Fitting a helical minibinder to a bacterial XRE family regulator

The site on this target, a bacterial transcriptional regulator of the XRE family, mixes two kinds of chemistry. Its helices present aromatic and aliphatic side chains that favor burial, interspersed with charged and polar groups that need either water or a partner. A binder must cover the first kind without stranding the second.

The target sequence is: MATFGEFLRSERDKKGLNQSDFGQEVGVIMTDLSKIENGRKKFPYSNFQKLAVFLNKDIEKLKNLYVADILVEEAHKYNCSDSVFSVAESQSKYLRNKNVKQGELEL

The starting design, a 74-residue minibinder, is: SELEEEEERLDREIRATASEIIIYLIQLEEVVQKGSGPEDRKKAREILAAIQEKMEKLKELLDKALAVSEEESS

Predicted complex (target, then binder):
């Protein structure tokens, strides 16, 4: 999974912007953006709306990416591998395919 | 400030909720490894439902943190 910071770097590269110019657009100074892209600092909550507008993306999609980043970070603290996420995905698919109604599951 | 303290409290709660999700994911992997009968499938469904509930809570907490930071609107 790409980190939230790697997502931001990818979007910045797509726009052909350096960190200073991208940061100006989303309200984050260059040195903070550098830390955020490298996973050393979290993107500030107050700038989420500005980010969504600038990237022309649904804020719900950005929230989902941010949540995913938090979960991966916590998984590393427990020394578990990405396998736990793969097992959850496979079990969700398996239970749907066993002809069991799974309309409540959204993973 | 009071809003900054609230934001930090929400951030801590977000991280705690994420940890609960990871613990459930570890439990799910253990259940899947140990059996494949109807009782094991029921347990797996229960754990997946708990994960979904915690994911919804996590997103609600994030929404609150975003709302607090907008109220701070500096």
């Amino acid at each position: 999974m790409a980190t939230f910071g790697e997502f931001l770097r990818s979007e910045r590269d797509k726009k052909g912007l350096n960190q200073s110019d991208f940061g100006q657009e989303v309200g984050v100074i260059m040195t903070d953006l550098s830390k955020i892209e490298n996973g050393r600092k979290k993107f500030p909550y107050s700038n989420f709306q500005k980010l969504a507008v600038f990237l022309n993306k649904d804020i719900e999609k950005l929230k989902n990416l941010y949540v995913a980043d938090i979960l991966v970070e916590e998984a590393h603290k427990y020394n578990c591998s990405d396998s736990v996420f793969s097992v959850a995905e496979s079990q969700s698919k398996y239970l749907r395919n066993k002809n069991v109604k799974q309309g409540e599951l959204e993973l | 400030s009071e809003l900054e303290e609230e934001e930090e409290r929400l951030d801590r709660e977000i991280r705690a909720t994420a940890s609960e999700i990871i613990i459930y994911l570890i439990q799910l992997e253990e259940v899947v490894q140990k059996g494949s009968g109807p009782e094991d499938r029921k347990k797996a469904r229960e754990i997946l439902a708990a994960i979904q509930e915690k994911m919804e809570k996590l997103k609600e907490l994030l929404d609150k943190a975003l709302a607090v930071s907008e109220e701070e609107s500096s």

The binder's first helix runs along target Tyr45, Leu71, Glu74, Tyr78 and Phe85, and its second helix returns past target Leu95, Val67 and Lys63 to Tyr45. Each variant is built on the best design so far, called the template, and compared with it. All structures and outcomes described here come from computation, with no experimental test behind them.

The first variant changes binder leucine 25 to phenylalanine, arginine 45 to glutamate, methionine 55 to arginine and leucine 62 to valine. It is predicted to be very harmful. Phe25 keeps the old contacts with target Val84 and Phe85 and adds Ala88, and Glu45 still lies against target Leu95. However, Arg55 abandons target Leu71, as does the unchanged binder Ile22, and the shorter Val62 loses target Tyr45, Lys63 and Tyr66, only grazing Val67. Lost hydrophobic packing is a plausible cause, though no single substitution can be blamed. The starting design remains the template.

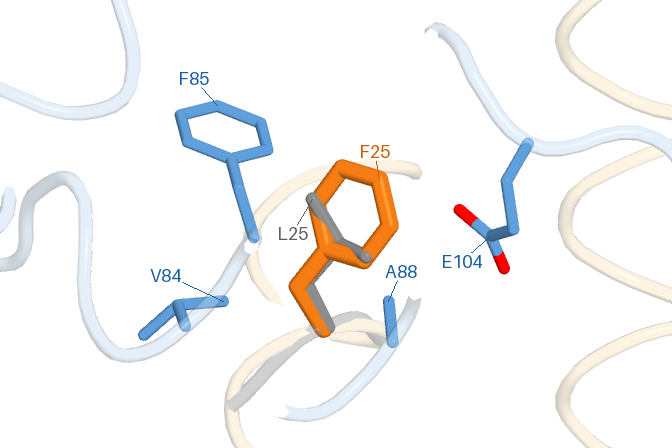
Binder leucine 25 to phenylalanine near target Val84, Phe85 and Ala88, with the old side chain in gray, the new one in orange and target residues in blue. Each close-up shows one of several predicted models, with close polar atoms joined by dashes; a bond that most other predictions lack is treated as absent in the text.

Changing lysine 59 to tyrosine, in the binder's second helix, is computed to be favorable. The lysine only brushed target Asn64, whereas the tyrosine packs against target Lys63 and Val67 and forms a hydrogen bond with Asn64. Tyrosine seems suited to this mixed surface because it offers both a ring to cover nonpolar carbons and a hydroxyl for polar partners. Elsewhere, binder Ile14 gains contact with target Tyr45, while binder Leu62 and Ser69 lose target Tyr66 and Tyr45, respectively. This variant becomes the template.

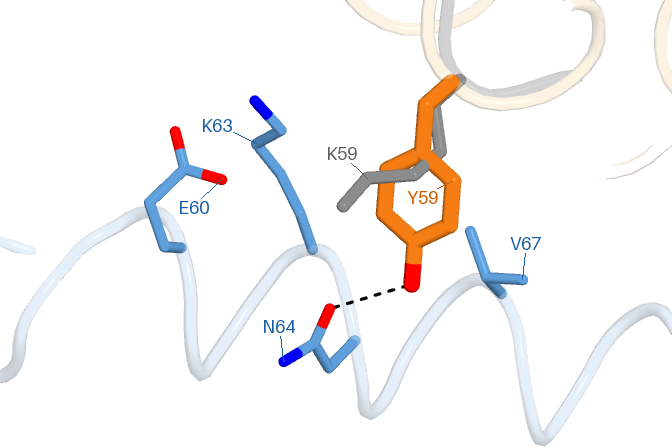
Binder lysine 59 to tyrosine, with target Glu60, Lys63, Asn64 and Val67.

Combining binder isoleucine 23 to alanine, arginine 45 to lysine, leucine 48 to tryptophan and isoleucine 51 to glycine is predicted to be harmful. Ala23 no longer reaches target Tyr78, Lys45 lets go of target Leu95, and Trp48 trades target Gln91 for Ala88. Binder Leu28 and Val32 also lose contacts with target Ala88 and Gln91, perhaps displaced by the large ring. Ile51 had little contact to lose, but glycine tends to destabilize a helix. The substitutions are all discarded.

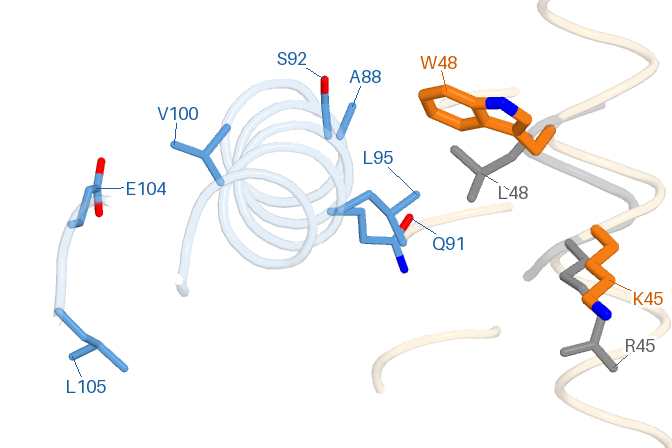
Binder leucine 48 to tryptophan and arginine 45 to lysine, with target Ala88, Gln91, Ser92 and Leu95.

On its own, binder lysine 34 to alanine is predicted to be harmless, with no gain either. Neither side chain at this position in the first helix has a lasting contact with the target, which probably explains the indifference. The template keeps its lysine.

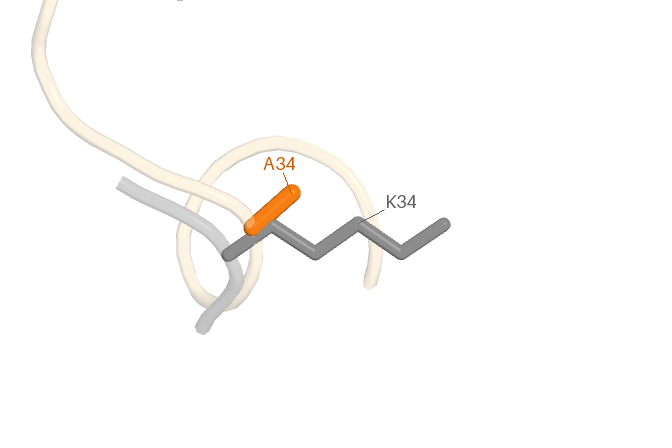
Binder lysine 34 to alanine, with no target residue close enough to be drawn.

A variant with binder glutamate 7 to arginine, arginine 15 to lysine, leucine 25 to alanine and glutamine 52 to leucine is computed to be strongly unfavorable. Arg7 loosens the contact with target Tyr45, Lys15 loses the salt bridge to target Glu73, and Ala25 is too short to pack on target Val84 and Phe85. Position 52 makes only glancing contact before and after. The binder shifts on the target, and its Asp11, Ser19 and Ile22 lose packing on target Tyr45, Tyr78 and Phe85, respectively. Weakening several points along one helix may be what unseats it, and the template is retained.

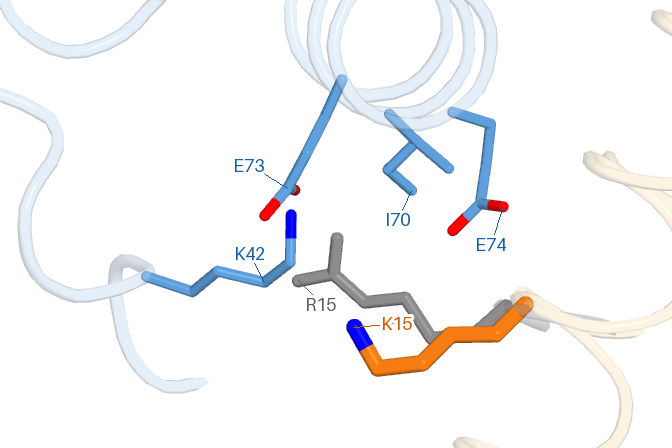
Binder arginine 15 to lysine, with target Lys42, Ile70, Glu73 and Glu74.

Shortening binder isoleucine 22 to valine is computed to be neutral. This position sits centrally on the first helix, where isoleucine touches target Leu71, Glu74, Ala75, Tyr78 and Phe85. Valine, with the same branching and one carbon fewer, loses Leu71 and Phe85 but holds the rest. The contacts do not explain why that loss costs so little. Ile22 stays in the template.

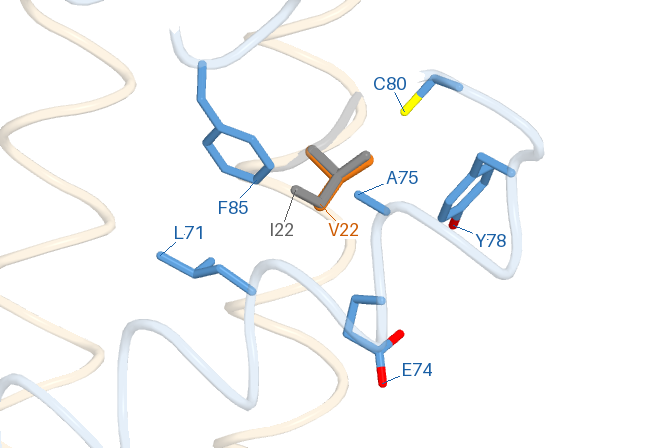
Binder isoleucine 22 to valine, with target Leu71, Glu74, Ala75, Tyr78 and Phe85.

Near the end of the binder's second helix, serine 69 to threonine is predicted to be harmless. Both small hydroxyl side chains rest against target Ser46, and the extra methyl group finds no new partner. With nothing gained, the serine stays.

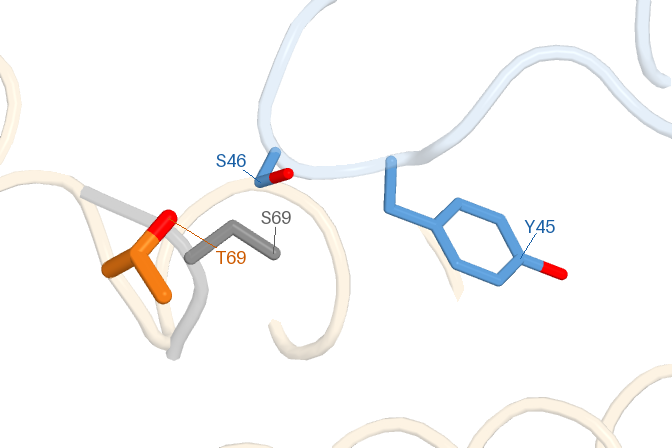
Binder serine 69 to threonine, with target Tyr45 and Ser46.

For binder isoleucine 14 to leucine, the computed effect is negligible. The side chain moves its contact from target Tyr45 to Ile70, while binder Leu62 and Ser69 regain target Tyr66 and Tyr45. One hydrophobic arrangement appears to replace another of similar value, and the template is unchanged.

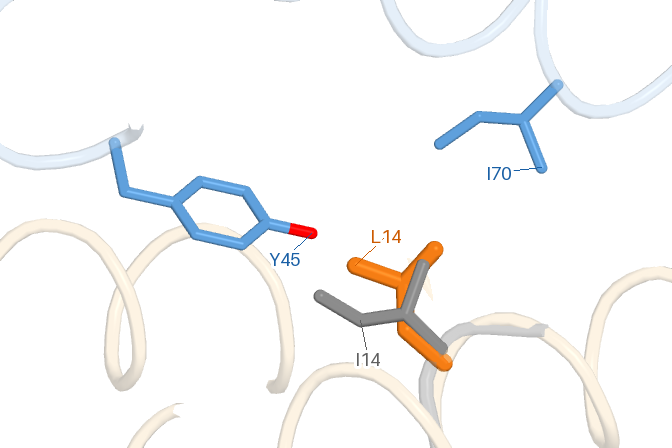
Binder isoleucine 14 to leucine, with target Tyr45 and Ile70.

Another variant brings together binder alanine 18 to tyrosine, serine 19 to asparagine, isoleucine 22 to leucine and arginine 45 to tyrosine. It is predicted to be severely harmful, and no reliable bound arrangement emerges, so the new contacts are unknown. In the template, Ala18 lies against target Glu74, Ser19 hydrogen bonds to that glutamate and touches target Tyr78, Ile22 packs next to them, and Arg45 meets target Leu95. A ring in place of the alanine may not fit so close to the target helix, although the other substitutions could contribute. None is kept.

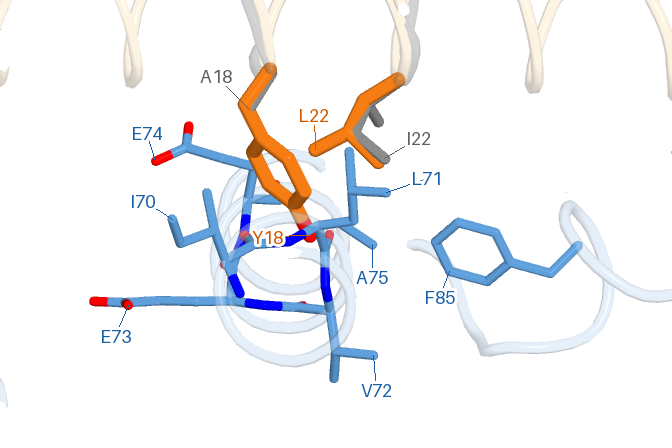
Binder isoleucine 22 to leucine and alanine 18 to tyrosine, laid onto the template's pose, with target Ile70, Leu71, Glu74, Ala75 and Phe85.

Binder leucine 48 to methionine is predicted to be harmless but no improvement. The flexible methionine keeps the contact with target Gln91 and extends to Ser92 and Leu95, and binder Leu28 picks up target Val87. A longer list of contacts evidently need not mean a better design. Leu48 remains in the template.

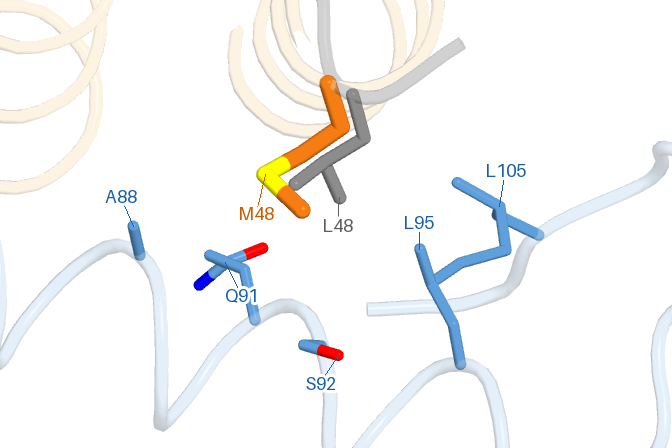
Binder leucine 48 to methionine, with target Ala88, Gln91, Ser92 and Leu95.

Together, binder isoleucine 26 to arginine, valine 32 to tyrosine, tyrosine 59 to serine and serine 69 to isoleucine are computed to be highly unfavorable. Arg26 keeps target Cys80 and adds a hydrogen bond to the backbone of target Tyr78, and Ile69 adds target Tyr45 to its contact with Ser46. Against these gains, Tyr32 leaves target Val87 and Gln91, and Ser59 gives up the packing on target Lys63 and Val67 and the hydrogen bond to Asn64. Removing the tyrosine that helped on its own is probably part of the cost. The template stands.

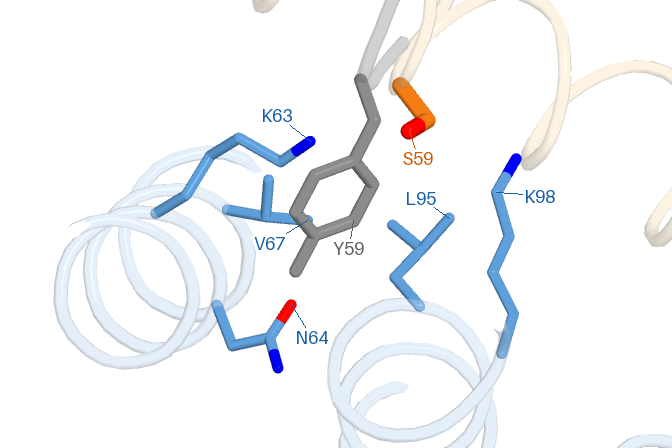
Binder tyrosine 59 to serine, with target Lys63, Asn64, Val67, Leu95 and Lys98.

The set of binder isoleucine 22 to lysine, leucine 48 to phenylalanine, aspartate 63 to glutamine and serine 69 to methionine is predicted to be very harmful. The model cannot place this variant on the target with confidence. Lys22 would bring a charge into the largely nonpolar patch around target Leu71, Ala75 and Phe85, and neutral Gln63 cannot keep the aspartate's salt bridge to target Lys63. The other substitutions add bulk beside target Gln91 and Ser46. Burying the charge is a reasonable but unproven explanation, and the set is dropped.

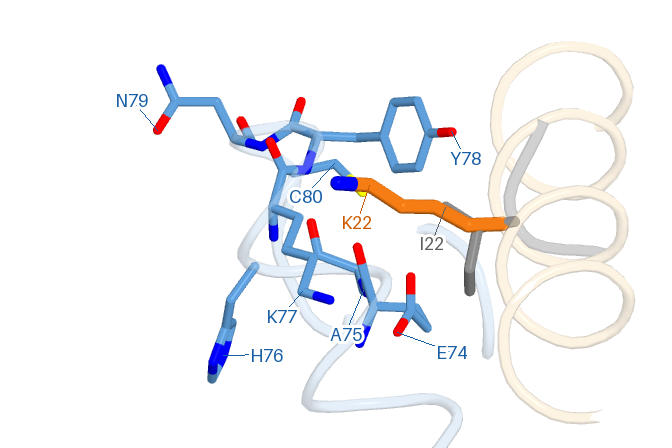
Binder isoleucine 22 to lysine, laid onto the template's pose, with target Glu74, Ala75, Tyr78 and Cys80.

With binder glutamine 52 to arginine, the predicted effect is neutral. The glutamine only skims Glu104 in the target's tail, and the arginine finds no stable partner despite the nearby negative charge. Proximity alone does not make a salt bridge, and Gln52 is retained.

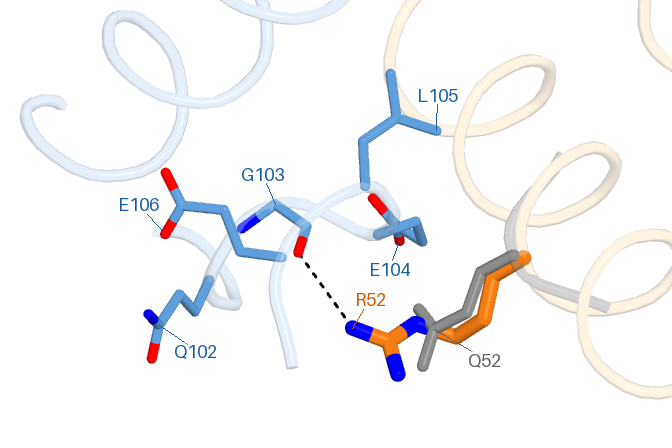
Binder glutamine 52 to arginine, with target Gln102, Glu104, Leu105 and Glu106.

Reversing a charge on the binder's first helix, glutamate 29 to arginine, is predicted to be harmless. Both residues hydrogen bond to target Ser83 and pack on Val84 and Val87, and arginine also bonds to target Ser81. Because serine hydroxyls can donate or accept hydrogen bonds, the sign of the charge may matter little here. The template keeps Glu29.

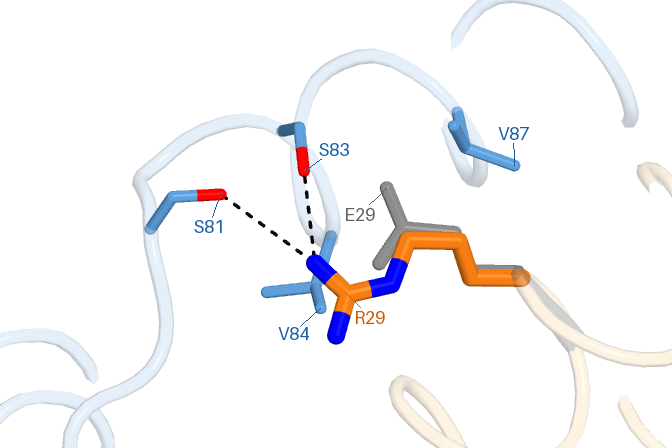
Binder glutamate 29 to arginine, with target Ser81, Ser83, Val84 and Val87.

Changing binder arginine 15 to tyrosine, leucine 25 to methionine, glutamate 39 to lysine and leucine 66 to isoleucine is computed to be favorable. Tyr15 exchanges the salt bridge to target Glu73 for packing on Ile70 and Glu74, and it removes a positive charge from near target Lys42. Met25 holds target Val84 and Phe85 and reaches Ala88. Phenylalanine made those same contacts in an unfavorable variant, so they do not guarantee a gain. Position 39 stays clear of the target, and Ile66 keeps target Tyr45 and Phe48 but loses Lys63. Nearby, binder Leu62, Ser69 and Glu70 gain contacts with target Tyr66, Tyr45 and Ser46, respectively. Broader packing may account for the benefit, which belongs to the group as a whole. All four substitutions enter the template.

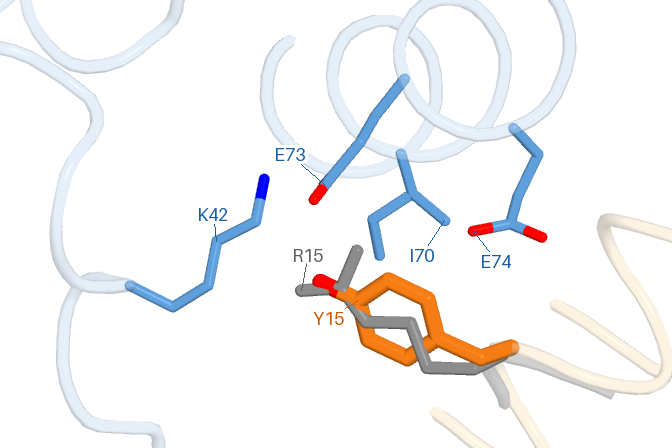
Binder arginine 15 to tyrosine, with target Lys42, Ile70, Glu73 and Glu74.

On this template, binder glutamate 7 to lysine, alanine 18 to tryptophan, leucine 28 to isoleucine and leucine 48 to arginine are predicted to be strongly harmful, leaving no dependable model of the complex. The original residues packed on the target: Glu7 on Tyr45, Ala18 on Glu74, Leu28 on Ala88 and Gln91, and Leu48 on Gln91 and Leu95. Both variants with a large ring at position 18 lose their pose, which suggests crowding, although neither tests it alone. These substitutions are not carried forward.

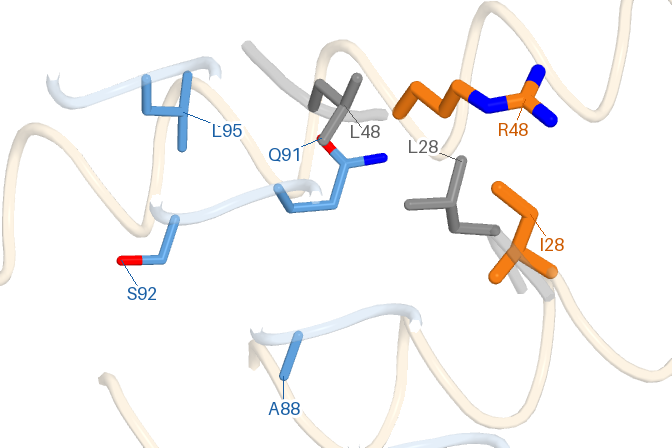
Binder leucine 48 to arginine and leucine 28 to isoleucine, with target Ala88, Gln91, Ser92 and Leu95.

The best design overall carries Tyr15, Met25, Lys39, Tyr59 and Ile66. It is predicted to be far better than the starting design, and its interface is modelled with confidence.

Its sequence is: SELEEEEERLDREIYATASEIIIYMIQLEEVVQKGSGPKDRKKAREILAAIQEKMEKLYELLDKAIAVSEEESS

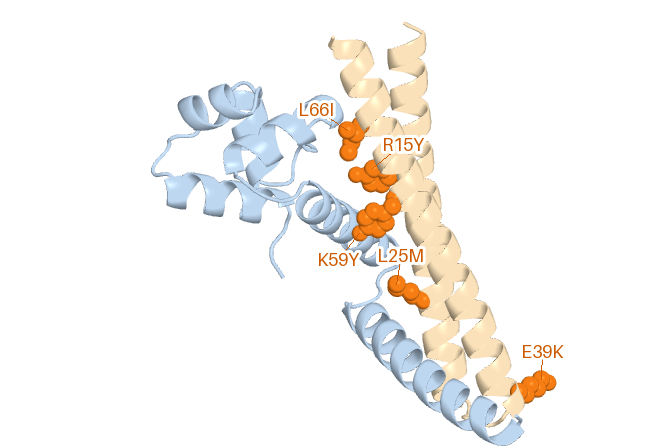
The final complex, with the target in pale blue, the binder in pale orange and the side chains that differ from the start as orange spheres.

The predictions favor a binder that lays nonpolar side chains along the target's helices. Binder positions 21, 22, 25 and 55 cover target Leu71, Val84 and Phe85 with aliphatic residues or methionine, positions 23 and 26 meet target Tyr78 and Cys80, and positions 28, 32 and 48 cover the stretch from target Val87 to Leu95. Binder Ile14, Leu62 and Ile66 gather around target Tyr45. The best-supported single gain is tyrosine at binder position 59, against target Lys63, Asn64 and Val67, while Tyr15 and Met25 are favored as part of a group. The best design also keeps polar links from binder Asp11, Ser19, Glu29 and Asp63 to target Tyr45, Glu74, Ser83 and Lys63, respectively.

The models tolerate conservative substitutions at binder positions 14, 22, 48 and 69, and a charge reversal at 29. The features to avoid, inferred only from combined substitutions, are large rings at 18 or 48, a positive charge at 22 or 55, glycine within a helix, and shortened side chains at 23, 25, 59 or 62.